Researcher: The target is a bacterial arginase: MNTLRLLYPQWQGGDIARLVLELNKEDSSLGYYLGAELLEFLAPKNVTSKTAKVPISLEYSRESKNGILNYDEIVAQSKAALEILNAQKPDKILTLGGECSVSVVPFSYLAHKYSGDVAIVWIDAHKDLNLQGDSYEGYHAMALAATFGLIDKEGIARILPAHFSPKDSILVGVRDFEGKKERCEEIGVKVLSPEEARDSTKLLEWLKSRGKSKVVVHFDLDVLDPSELIMAVGVVENGLKIAEVVNLINAINTNYDLVGLTIAEHMPRVAIKLRNMMRELPLFE

The starting minibinder is: MTKEERKFLAEFVQRAKEIYDTLNEAYGPSKDHAFFRITFKNVFNEFIEKNGYTQEEFLETVLEVLLEAGVEDYKENYELVKWILNN

Predicted starting complex, target first:
Amino acid sequence: MNTLRLLYPQWQGGDIARLVLELNKEDSSLGYYLGAELLEFLAPKNVTSKTAKVPISLEYSRESKNGILNYDEIVAQSKAALEILNAQKPDKILTLGGECSVSVVPFSYLAHKYSGDVAIVWIDAHKDLNLQGDSYEGYHAMALAATFGLIDKEGIARILPAHFSPKDSILVGVRDFEGKKERCEEIGVKVLSPEEARDSTKLLEWLKSRGKSKVVVHFDLDVLDPSELIMAVGVVENGLKIAEVVNLINAINTNYDLVGLTIAEHMPRVAIKLRNMMRELPLFE
Amino acid sequence: MTKEERKFLAEFVQRAKEIYDTLNEAYGPSKDHAFFRITFKNVFNEFIEKNGYTQEEFLETVLEVLLEAGVEDYKENYELVKWILNN
């Protein structure tokens, strides 16, 4: 079994310039790029896993197409990521991102590789189920919906080698629905609140009901309580503890074949705490 | 700081310099690179707070760990850390 470390420093899916007004737009927009670079540096070294880097544009364009900011860059980078995966043929992928949409291509690749025998566990303070036509055009807020083939059906969705069913996906730790709480039910994605996710009991019960042998995990750092780490532009109280998320992911890895893990939405503030956390997660070996 | 932590700091400073040089190549040296600067300032302050250093003691430690690691361009690396902390 070979694991690929995929460094995916995509920043284009986040409209950070709109959210961080005190910095000039170019500087603020590269936060997720720097975040991914720092994750890669902090990850354990001298491992058997190979690292590949998705080529990411550093040009500041902000061009929207089809209701998606930075559309052309995201499409080109998605194709490049898939080319890397098709060439490397990994059995497992550790993705060091970038904003949340960096999970879309690796998860789709794994779903195709394993003939749909994969469930998604999406650990995030947000639902990432925005659709084209919503007022916010940041692709990172559409990331989970994109795994279902619901985003850019004639473009990005056709690039993806597979799509997940919403019924085989679970949101874990969501506490900010961005005023669209009903969207989860409309699309058909199960949600566990932060309280329901304090231990693995409900998550493992749900996974058993899906009958999948393999799991991919998306870990958006903004799920963490601000007392642990301040990782997002907007701070939302009552998040999960680092130990709680580590325990959830290790429980998955004990009971299922964990084939994908993404660390996403790193806006760098600390190094030592993050380094220590990554040493406790699976797939970093 | 332990020996392991000193080695990590030296490597971290070198990585910061590599990223800074990449940004300069892409955007020119006249750019403030404010998000880069703020990011690394926050991380350096984490080291300072963890170890109970003054900024001066930290900068002395940075110079020491760069020399211990045999960093050829240690002066440029040191000056980058100093610039980050002072701006």
């Amino acid at each position: 079994m070979n694991t690929l470390r995929l460094l995916y420093p995509q920043w284009q899916g986040g409209d950070i310039a709109r959210l961080v007004l005190e910095l000039n737009k170019e500087d603020s927009s590269l936060g997720y790029y720097l975040g991914a670079e720092l994750l890669e540096f902090l990850a354990p070294k001298n491992v058997t896993s190979k690292t590949a880097k998705v080529p990411i544009s550093l040009e500041y364009s902000r061009e929207s197409k089809n209701g998606i900011l930075n559309y052309d860059e995201i499409v080109a980078q998605s194709k490049a990521a898939l080319e890397i995966l098709n060439a490397q043929k990994p059995d497992k992928i550790l993705t060091l991102g970038g904003e949340c949409s960096v999970s879309v291509v690796p998860f789709s690749y794994l779903a195709h590789k394993y003939s749909g025998d994969v469930a998604i566990v999406w650990i995030d303070a947000h639902k990432d189920l925005n659709l084209q036509g919503d007022s916010y055009e940041g692709y990172h807020a559409m990331a989970l919906a994109a795994t279902f083939g619901l985003i850019d059906k004639e473009g990005i969705a056709r690039i993806l080698p597979a799509h997940f069913s919403p019924k085989d996906s679970i949101l874990v730790g969501v506490r900010d629905f961005e005023g669209k709480k009903e969207r989860c039910e409309e699309i058909g994605v199960k949600v566990l609140s932060p309280e329901e996710a304090r231990d693995s009991t409900k998550l493992l019960e749900w996974l058993k009901s899906r009958g999948k042998s393999k799991v991919v995990v998306h870990f958006d750092l903004d799920v963490l309580d601000p007392s642990e780490l301040i990782m997002a532009v907007g701070v939302v109280e009552n998040g999960l503890k680092i130990a709680e998320v580590v325990n959830l992911i290790n429980a998955i890895n004990t009971n299922y074949d964990l084939v994908g893990l993404t660390i996403a939405e790193h806006m760098p503030r600390v190094a030592i705490k993050l380094r220590n956390m990554m040493r406790e997660l699976p797939l970093f070996e | 700081m332990t020996k392991e932590e000193r080695k990590f700091l030296a490597e971290f400073v070198q990585r910061a310099k590599e990223i800074y040089d990449t940004l300069n190549e892409a955007y020119g040296p006249s750019k403030d690179h404010a998000f880069f600067r703020i990011t690394f300032k926050n991380v350096f302050n984490e080291f300072i707070e963890k170890n109970g250093y003054t900024q001066e003691e930290f900068l002395e430690t940075v110079l020491e760990v760069l020399l211990e690691a045999g960093v050829e361009d240690y002066k440029e690396n040191y000056e980058l850390v100093k610039w980050i902390l002072n701006n």

Modeller: Every structure and binding effect discussed here is computed, not measured.

Researcher: The first candidate is I19L, in the binder's first helix, where Ile19 only grazes the target's Leu34 and Glu37. What happens?

Modeller: Predicted affinity rises, and I19L enters the parent sequence, the best design so far. Leu19 rests against target Glu37, probably because branching farther from the backbone fits that surface better.

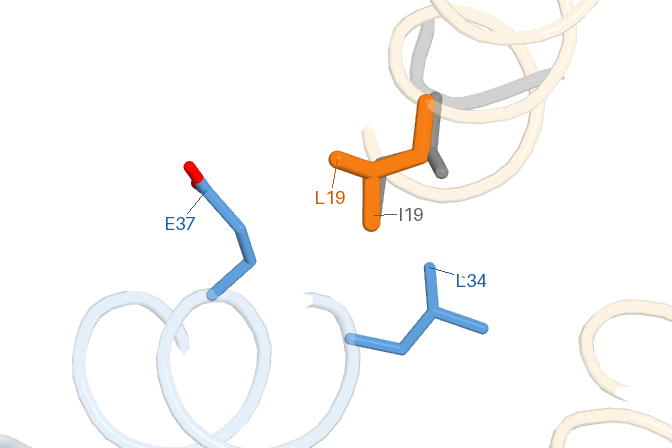
I19L beside target Leu34 and Glu37, with the old side chain gray, the new one orange and target residues blue. Each close-up shows one of several predicted models, with close polar atoms joined by dashes; the text goes by what most predictions agree on, which may be fewer bonds.

Researcher: And F35M, in the second helix? Phe35 lies against target Leu23, Asp27, Gly31 and Met267.

Modeller: It raises predicted affinity and is kept. Met35 contacts target Ser28, Gly31 and Met267. A flexible chain may follow the surface around the glycine better than a rigid ring.

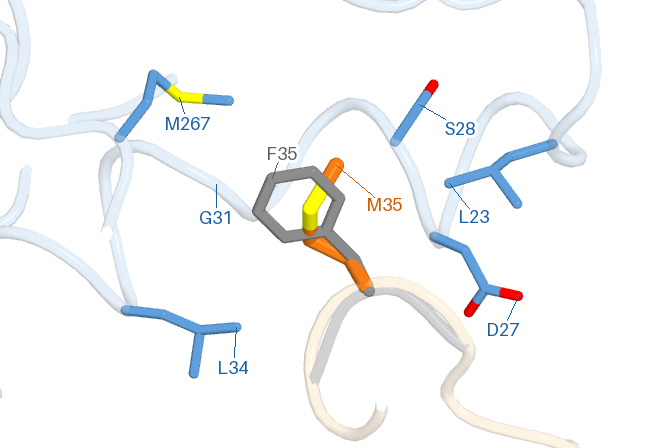
F35M with target Leu23, Asp27, Ser28, Gly31, Leu34 and Met267.

Researcher: What about E46V? Glu46, in the second helix, touches target Val270, Ala271 and Ile272 and hydrogen-bonds to the backbone from Ala271 to Lys273.

Modeller: Predicted affinity falls, so Glu46 stays. Valine merely brushes Ile272, and binder Asn42, Val43 and Phe47 lose contacts too. The carboxylate's hydrogen bonds probably anchor this stretch.

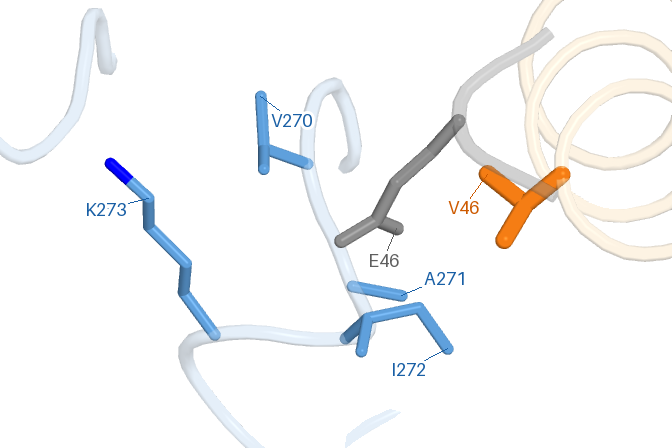
E46V with target Val270, Ala271, Ile272 and Lys273.

Researcher: L19K replaces the leucine resting on target Glu37. How does it fare?

Modeller: Leu19 is retained, because predicted affinity falls. Lysine forms a salt bridge with Glu37, but binder Phe36 loses touch with target Leu34. The charge pair apparently cannot replace leucine's nonpolar fit.

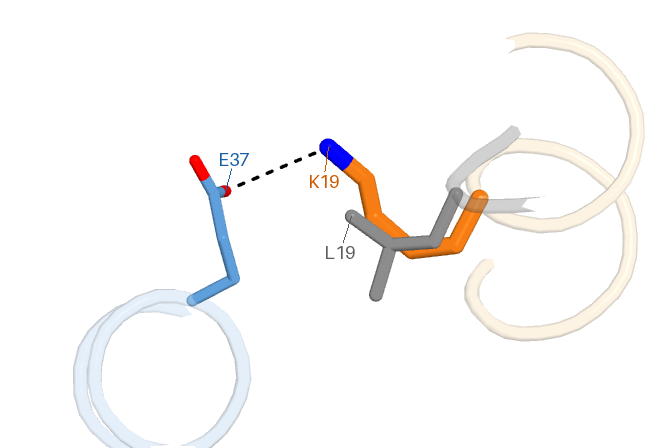
L19K beside target Glu37.

Researcher: Next is F12L+R15K, in the first helix. Phe12 contacts target Leu38 and Phe41, while Arg15 touches Phe41 and pairs with Glu37.

Modeller: Together they raise predicted affinity, and both carry forward. Leu12 keeps only Phe41, while Lys15 preserves arginine's contacts and also lies along Glu37. Smaller side chains may settle better here, but neither mutation can be credited alone.

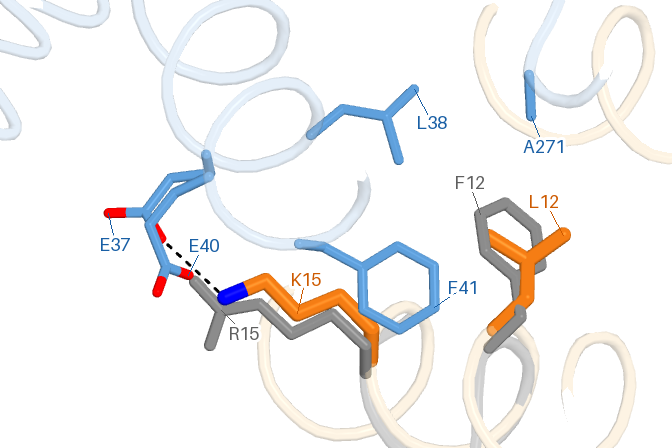
F12L+R15K with target Glu37, Leu38, Glu40, Phe41 and Ala271.

Researcher: What does H33R do? His33, in a binder loop, skims target Asp27.

Modeller: Predicted affinity is about level, and His33 remains. Arginine also just skims Asp27, suggesting that an opposite charge nearby adds little without a steady pairing.

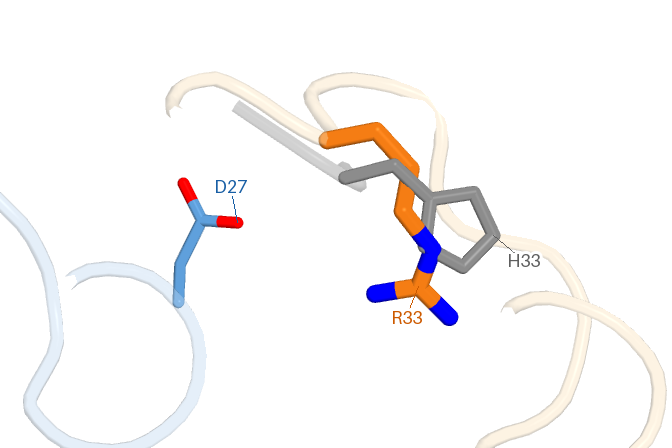
H33R near target Asp27.

Researcher: And T22W? Thr22, in the first helix, lightly touches target Tyr33 and Leu58.

Modeller: There is little change in predicted affinity, so Thr22 stays. Tryptophan presses against both, but binder Ala26 loses its Leu58 contact and binder Tyr27 its hydrogen bond to that residue's backbone. Gains and losses may cancel.

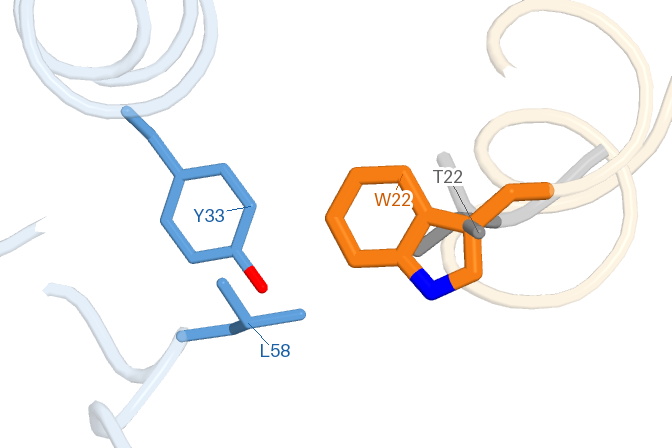
T22W with target Tyr33 and Leu58.

Researcher: I38D changes a second-helix isoleucine that leans on target Leu23. What follows?

Modeller: Predicted affinity holds roughly steady, and the parent sequence is unchanged. Aspartate makes no lasting target contact, so isoleucine's contribution is probably small.

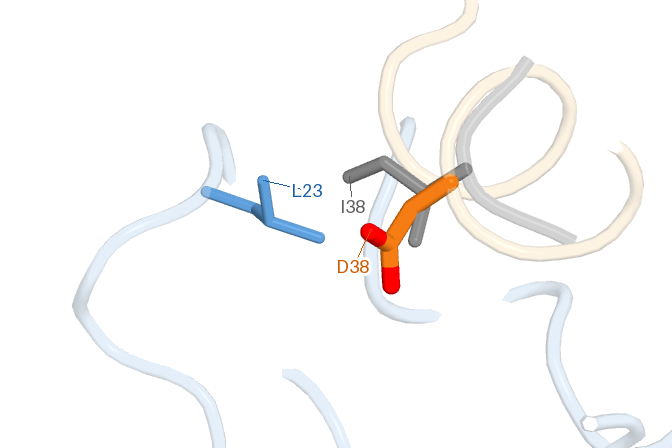
I38D near target Leu23.

Researcher: What about L12V+N42L? Leu12 touches target Phe41, and Asn42, in the second helix, touches target Arg269.

Modeller: For this candidate predicted affinity falls, and neither mutation is kept. Both new residues keep the same partners, so the contacts don't explain the drop or identify which mutation causes it.

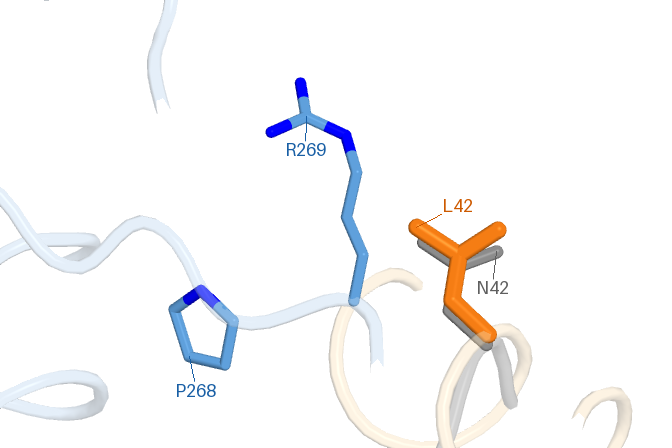
N42L with target Pro268 and Arg269.

Researcher: And N42Y alone, replacing that asparagine beside target Arg269?

Modeller: Predicted affinity rises, and Tyr42 joins the parent sequence. It lies against Arg269 and hydrogen-bonds to it, while binder Ala34 trades a backbone hydrogen bond to target Asp27 for contact with target Leu23. A broad ring with a polar tip plausibly suits arginine's flat, charged end.

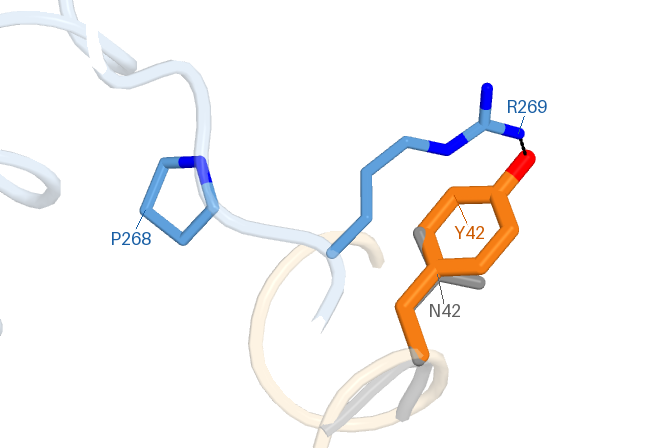
N42Y with target Pro268 and Arg269.

Researcher: Next door, binder Val43 contacts target Val270. How does V43M do?

Modeller: It lowers predicted affinity, so Val43 stays. Methionine also reaches target Leu38 and Ala271, but binder Tyr42 loses its hydrogen bond and binder Lys50 its contact with target Ile272. The longer chain may displace its neighbours.

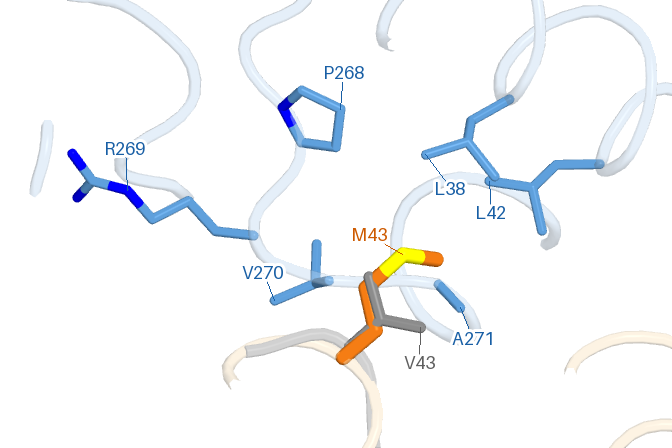
V43M with target Leu38, Leu42 and Pro268 through Ala271.

Researcher: What does L12V do by itself, where leucine meets target Phe41?

Modeller: Predicted affinity falls, leaving Leu12 in place. Valine still meets Phe41, so contacts offer no clear explanation; its shorter reach or weaker helix preference may matter. This mutation could also account for the fall with L12V+N42L.

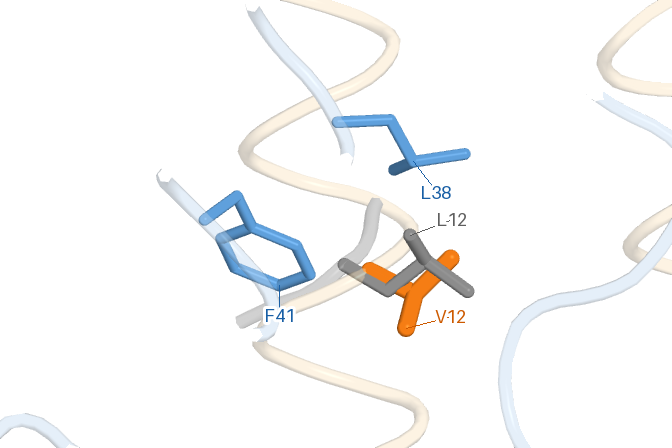
L12V with target Leu38 and Phe41.

Researcher: And Y42R, replacing the tyrosine that contacts and hydrogen-bonds to target Arg269?

Modeller: The parent sequence stands, as predicted affinity falls. Arg42 still touches Arg269, but the hydrogen bond is gone and the neighbouring positive charges probably repel.

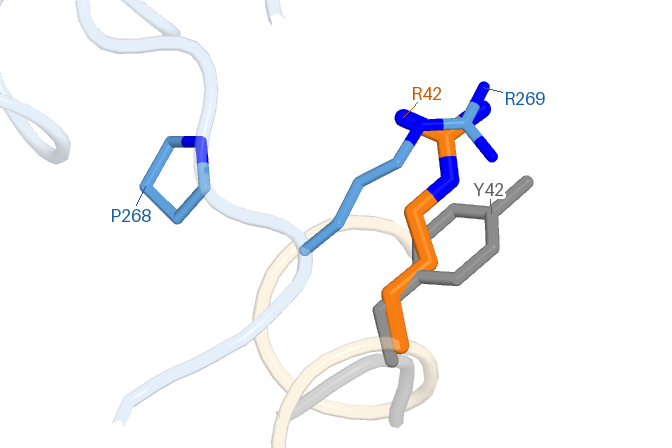
Y42R with target Pro268 and Arg269.

Researcher: What about T39I? Thr39, in the second helix, sits against target Pro268.

Modeller: Predicted affinity hardly moves, and Thr39 is retained. Ile39 keeps Pro268, and both it and binder Leu19 gain contact with target Leu34, while binder Tyr42 loses its hydrogen bond. These effects may offset each other.

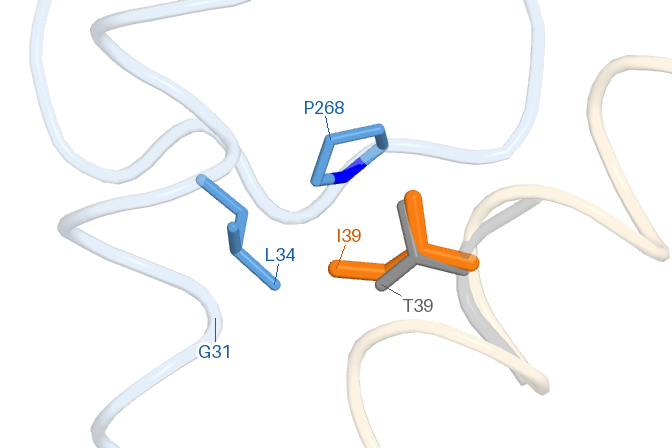
T39I with target Gly31, Leu34 and Pro268.

Researcher: Which candidate ranks highest overall?

Modeller: The one carrying F12L+R15K+I19L+F35M+N42Y. Its predicted affinity is far above the start's, and its interface is modelled with confidence: MTKEERKFLAELVQKAKELYDTLNEAYGPSKDHAMFRITFKYVFNEFIEKNGYTQEEFLETVLEVLLEAGVEDYKENYELVKWILNN

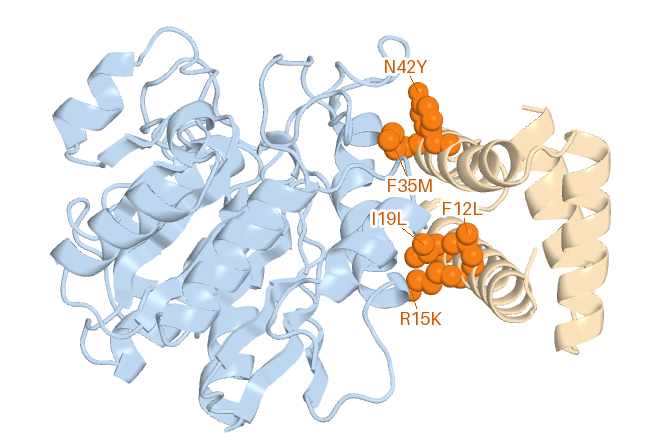
The whole final complex, with the target pale blue, the binder pale orange and side chains differing from the start as orange spheres.

Researcher: What does this target want from a binder?

Modeller: On the binder's first helix, the predictions favor leucines at 12 and 19, facing target Phe41 and Glu37, with Lys15 pairing with target Glu37 and Glu40, though Lys15 is only assessed alongside F12L. On the second, they favor flexible Met35 over target Gly31, aromatic Tyr42 against target Arg269, compact Val43 at target Val270, and Glu46 bonding to the target backbone from Ala271 to Lys273.

The mutations at binder positions 22, 33, 38 and 39 make little predicted difference, and extra contact alone does not ensure a gain. The predictions disfavor valine at 12 or 46, lysine at 19, arginine at 42 and methionine at 43.